Side-chain changes in a minibinder against a Photorhabdus protein

A tryptophan, the only one in the target, lay in a helix at the binding site, among leucines and methionines that offered a broad nonpolar surface. The target was a protein, or possibly one domain of a protein, encoded in genome segment 4/17 of Photorhabdus luminescens subsp. laumondii TTO1. All structures were computed, and each verdict on binding came from a predicted interface score rather than a measurement.

Target sequence: MHSSVPDTPDDGDISDVNILWSGMSDAIASLDFSCISDTVLCQLIESSKENTMGMCHGVTFLGDSMLSFASNNIHEFTPESLCQLGHSLEALSSLLPMLFTLHEKASGEYRRRTSKNEIK

Starting binder sequence: MRSIRERREYFKRMARSWLRFFRTLAEAFRENGMEGNARRSRELADFFEELANIDFGPEDEGDEGESEKRELKKIVEAFKRLESIAASA

The binder had 89 residues and three helices. Its first helix ran along the target from Phe61 to Ser37, the second lay by the target's Leu20 and Trp21, and the third reached from the target's Phe69 to Val17. Each variant was made from the running best, initially the starting design, and compared with it.

Tyr10Asp, in the first helix, was predicted to be neutral. The tyrosine had rested against the target's His57 and Thr60, whereas the aspartate kept only His57 and hydrogen-bonded to it. The polar bond may have offset the loss of the ring.

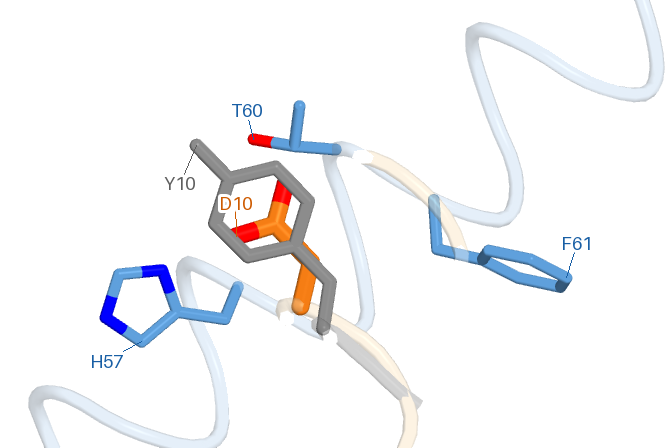
Tyr10Asp near the target's His57, Thr60 and Phe61, with the old side chain gray, the new one orange and target residues blue. In every panel, a dashed line is a polar contact in that particular model; the text follows the consensus of the predictions, so the two can differ.

Met34Phe, in a loop, and Lys80Phe, in the third helix, together left the ranking about level. Position 34 gave up the target's Ala27 and only grazed Ser30, while position 80 went from brushing the target's Gln84 to lying against Gln84 and Leu85. The pose shifted, and the binder's Ala86 lost the target's Asp16, Val17 and Leu20, so gains and losses may have cancelled.

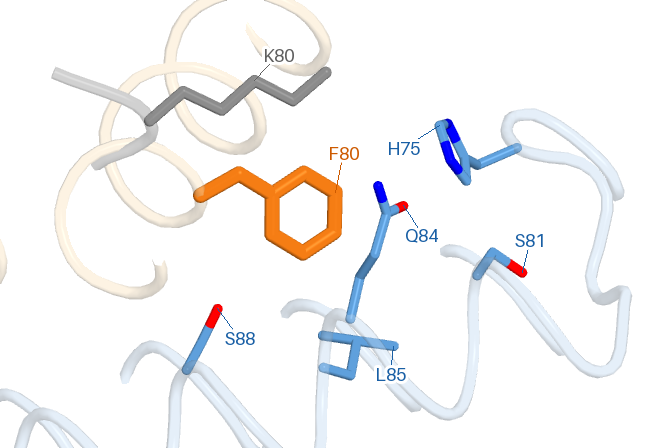
Lys80Phe near the target's Gln84 and Leu85, with the old binder laid onto the new pose.

Ala28Leu, in the first helix, had a strongly negative predicted effect. The alanine had touched the target's Ile36, and the leucine added Leu31 and Leu44. However, the binder's Phe21 lost the target's Ser47 and Ser48, and its Thr24 lost Gln43. Although leucine suited the nonpolar surroundings chemically, its bulk probably wedged the helix out of its seat.

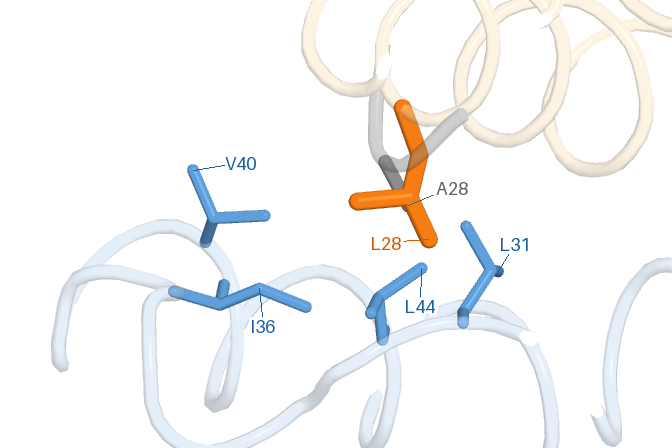
Ala28Leu among the target's Leu31, Ile36, Val40 and Leu44.

Arg7Tyr with Lys69Phe, in the first and third helices, made no appreciable difference to the score. Tyrosine lay against the target's Phe61 as arginine had, and the new phenylalanine, replacing a lysine without a steady partner, merely skimmed the target's Phe69. The binder's Tyr10 gained the target's Gly58 and Phe61, to no evident benefit.

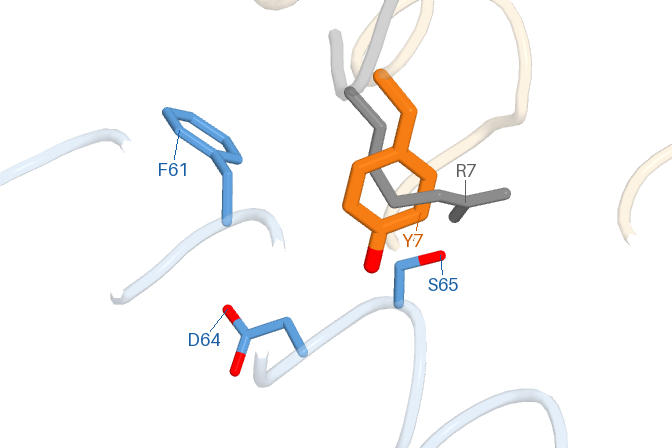
Arg7Tyr beside the target's Phe61, Asp64 and Ser65.

For Phe11Trp, in the first helix, the prediction was neutral. Both rings made only glancing contact with the target's Phe61, so the larger indole apparently found no additional surface to bury.

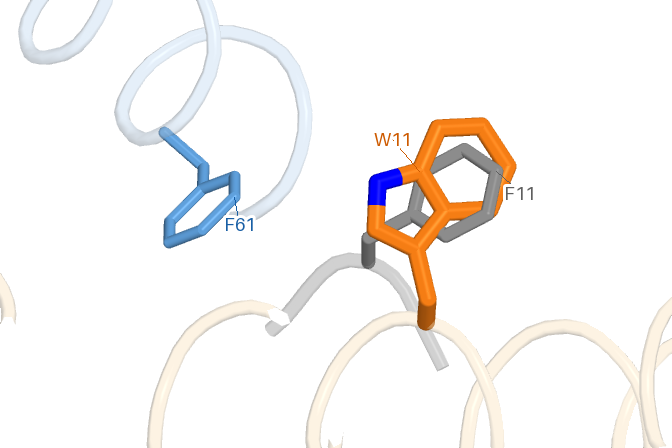
Phe11Trp next to the target's Phe61.

Trp18Ile, in the first helix, combined with Lys69Arg was superior by the score. The tryptophan had spanned the target's Asn51, Met55, Leu95 and Leu99, of which isoleucine kept Met55 and Leu95. Arginine reached the target's Ile74 and Glu76, where lysine had held no lasting contact. The binder's Arg7, Met14 and Phe21 also gained the target's Ser65, Leu92 and Asn51, respectively. Removing bulk may have let the helix settle, although credit could not be divided between the changes. Both entered the running best.

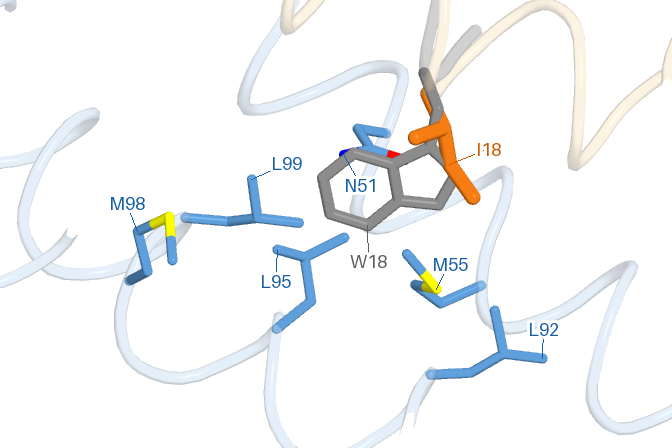
Trp18Ile with the target's Asn51, Met55, Leu95 and Leu99.

Thr24Leu and Glu31Trp, both in the first helix, were jointly expected to hurt. Leucine retained the threonine's contacts with the target's Gln43 and Leu44. Tryptophan met only the target's Cys35, abandoning Val40 and the glutamate's hydrogen bonds to the backbone and side chain of Ser37. The binder's Phe21 also lost the target's Ser48. Either enlargement could have disturbed the fit, and the pair was dropped.

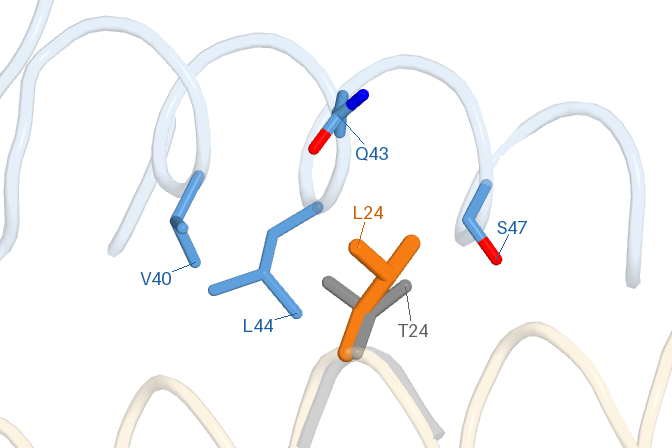
Thr24Leu facing the target's Val40, Gln43, Leu44 and Ser47.

Thr24Ser alone ranked lower than the running best. Serine stayed against the target's Gln43 and Leu44 and even added a hydrogen bond to Ser47, so the contacts did not explain the decline. Threonine's small, branched shape may have fitted this spot particularly well.

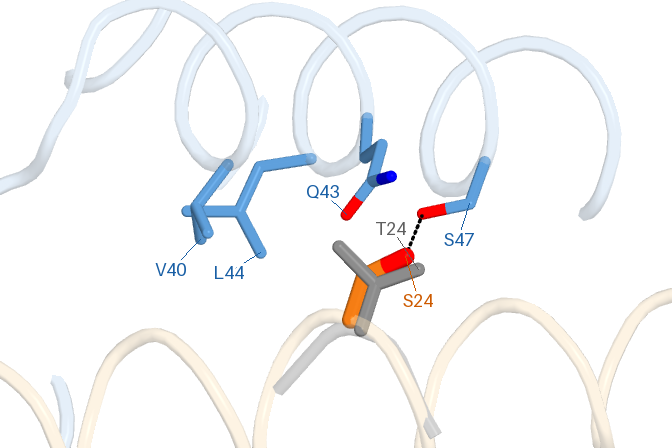
Thr24Ser by the target's Gln43, Leu44 and Ser47.

The predicted effect of Asn32Gln, at the end of the first helix, was negligible. Both amides touched the target's Leu31 and hydrogen-bonded to the backbone of Asp32, which the glutamine also leaned against. This loop evidently accommodated either length.

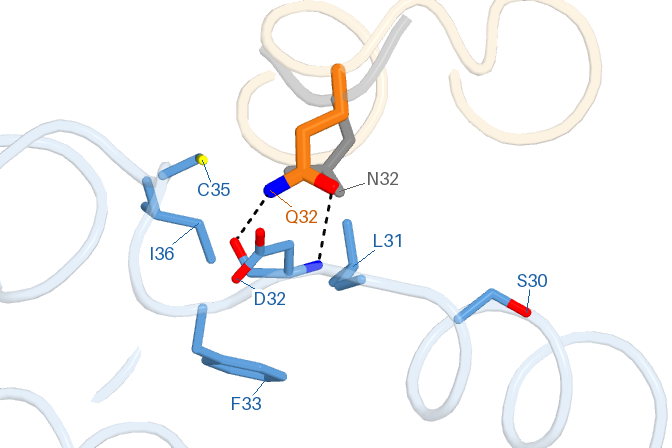
Asn32Gln alongside the target's Leu31 and Asp32.

Glu31Met with Leu82Phe, in the first and third helices, ranked about the same as the running best. Methionine traded the hydrogen bonds to the target's Ser37 for close contact with Ile36 and Ser37, keeping Val40. Phenylalanine extended the leucine's contact with the target's Val17 to Leu20, Trp21 and Ala91. Added nonpolar burial may have balanced the lost bonds, or neither may have mattered much.

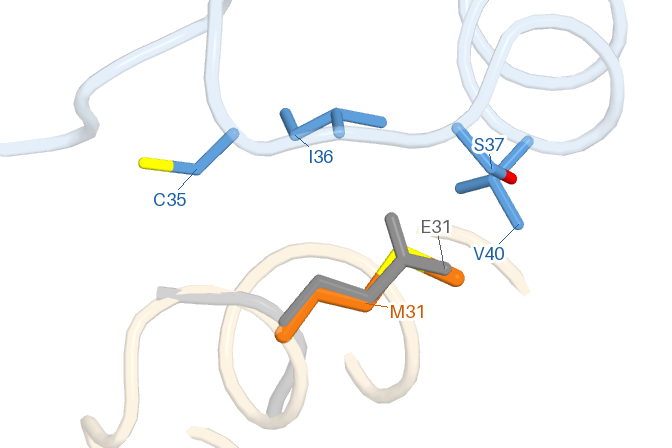
Glu31Met near the target's Ile36, Ser37 and Val40.

Phe11Tyr and Arg40Lys, in the first and second helices, were predicted to be deleterious as a pair. Tyrosine preserved the contact with the target's Phe61, but lysine kept only Leu20 where arginine had also covered Met24. The binder's Ala87 lost the target's Asp16 as well. The earlier tolerance of tryptophan at position 11 cast some suspicion on the lysine, though a poorly placed tyrosine hydroxyl could not be excluded.

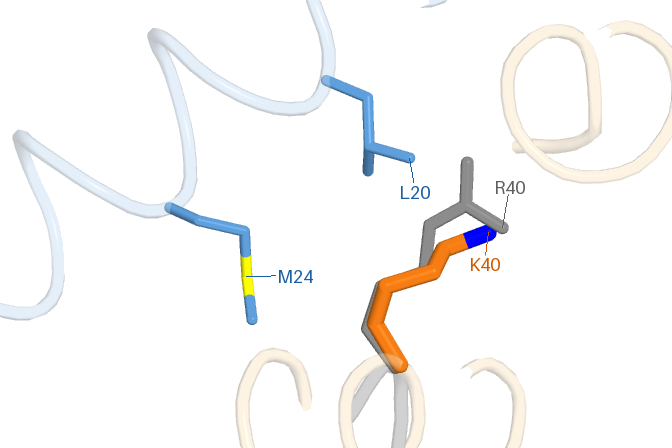
Arg40Lys beside the target's Leu20 and Met24.

Ile18Ser, in the first helix, had a positive predicted effect. Serine relinquished the target's Met55 and Leu95 and hydrogen-bonded to Asn51. Nearby, the binder's Met14 gained the target's Met55, its Phe22 gained Met98, and its Arg20 formed a salt bridge with Glu46. As when tryptophan gave way to isoleucine, a smaller side chain seemed to let its neighbors reach the target, and the hydroxyl suited the asparagine's amide. This variant became the running best.

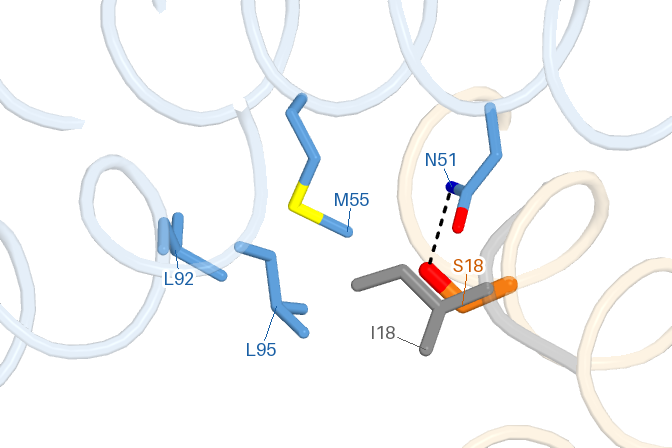
Ile18Ser among the target's Asn51, Met55, Leu92 and Leu95.

Glu27Asp in the first helix, together with Glu71Pro in the third, was inferior by the score. Aspartate remained against the target's Val40, but proline lost the glutamate's contact with Phe69. The binder's Arg7 lost its hydrogen bonds to the target's Ser65 and Ser68, and its Glu83 came close to the like charge of the target's Asp13. Proline lacks a backbone amide hydrogen and may have distorted its helix, but it was not tested alone.

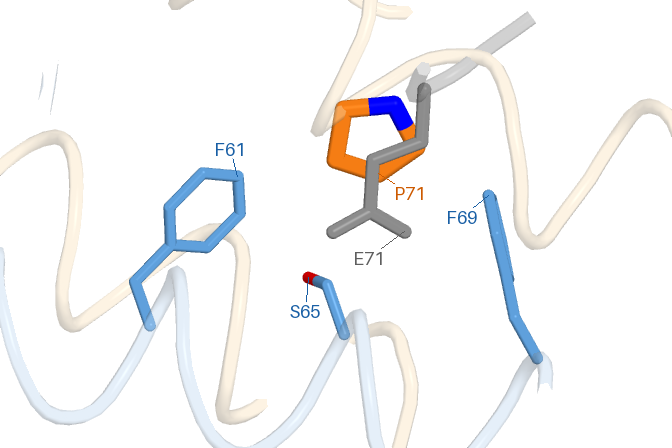
Glu71Pro near the target's Phe61, Ser65 and Phe69.

Phe56Trp, in a loop, was expected neither to help nor to hurt. Either ring lay against the target's Phe61, and the binder's Leu82 gained the target's Trp21. The binder's Arg7 again lost its hydrogen bonds to the target's Ser65 and Ser68, which suggested that these were dispensable.

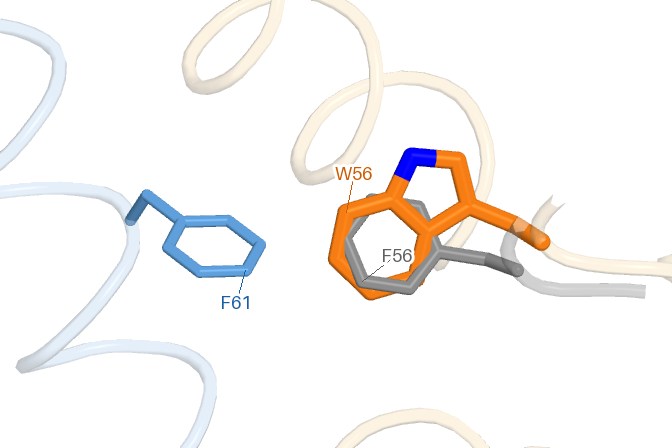
Phe56Trp next to the target's Phe61.

Arg2Gln, in the N-terminal loop, and Glu68Asp, in the third helix, were together predicted to be neutral. Glutamine still touched the target's Asp64 but lacked the arginine's salt bridge to it and contact with Thr60. Aspartate retained the glutamate's contacts with the target's Ser68, Phe69 and Ile74, including the hydrogen bond to Ser68, and added a bond to Asn72. The salt bridge was either minor or compensated.

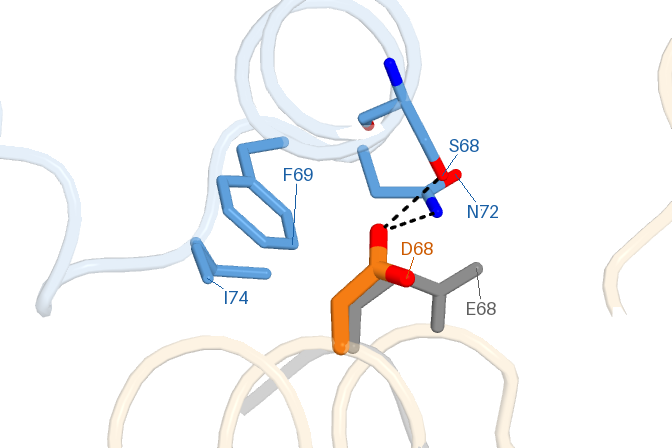
Glu68Asp by the target's Ser68, Phe69, Asn72 and Ile74.

With Phe21Asn, in the first helix, the design ranked far lower. The phenyl ring had nestled among the target's Ser47, Ser48, Asn51, Met98, Leu99 and Leu102, whereas asparagine reached only Ser47. The small polar amide presumably left the nonpolar part of this pocket unfilled, and a new contact between the binder's Leu25 and the target's Leu102 did not make up for it.

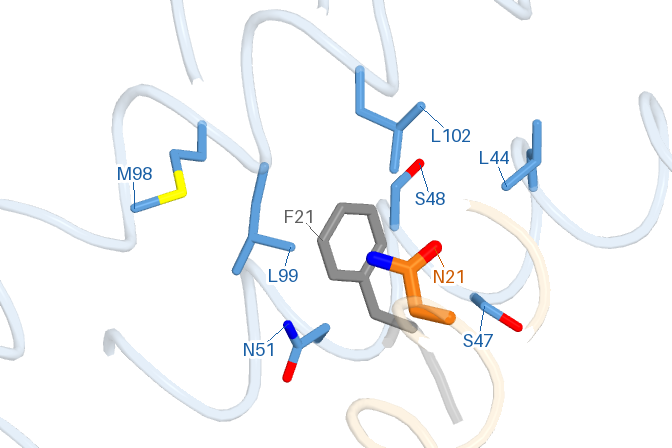
Phe21Asn amid the target's Ser47, Ser48, Asn51, Met98, Leu99 and Leu102.

The best design overall was the Ile18Ser variant, which differed from the start by Trp18Ser and Lys69Arg. It ranked far higher than the starting design, and its interface was predicted with confidence.

Final binder sequence: MRSIRERREYFKRMARSSLRFFRTLAEAFRENGMEGNARRSRELADFFEELANIDFGPEDEGDEGESERRELKKIVEAFKRLESIAASA

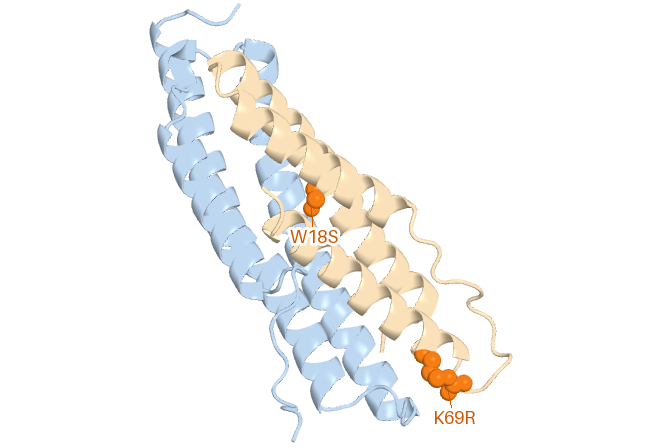
The final complex, with the target pale blue, the binder pale orange and the side chains that differ from the start as orange spheres.

The predictions favored an interface carried by the binder's first helix, with a large nonpolar ring at position 21 against the target's Met98, Leu99 and Leu102. They favored a small hydrogen-bonding residue at binder position 18 facing the target's Asn51, threonine at 24 against Gln43 and Leu44, and alanine at 28. Arginine at binder positions 40 and 69, by the target's Leu20 and Glu76 respectively, was supported only by paired changes. The target's Trp21 stayed covered by the binder's Phe22 and Leu44, neither of which was varied, while extra aromatic bulk around the target's Phe61 brought no predicted gain. The predictions argued most strongly against a small polar residue at binder position 21 or bulk at 28, and more tentatively against proline within the third helix.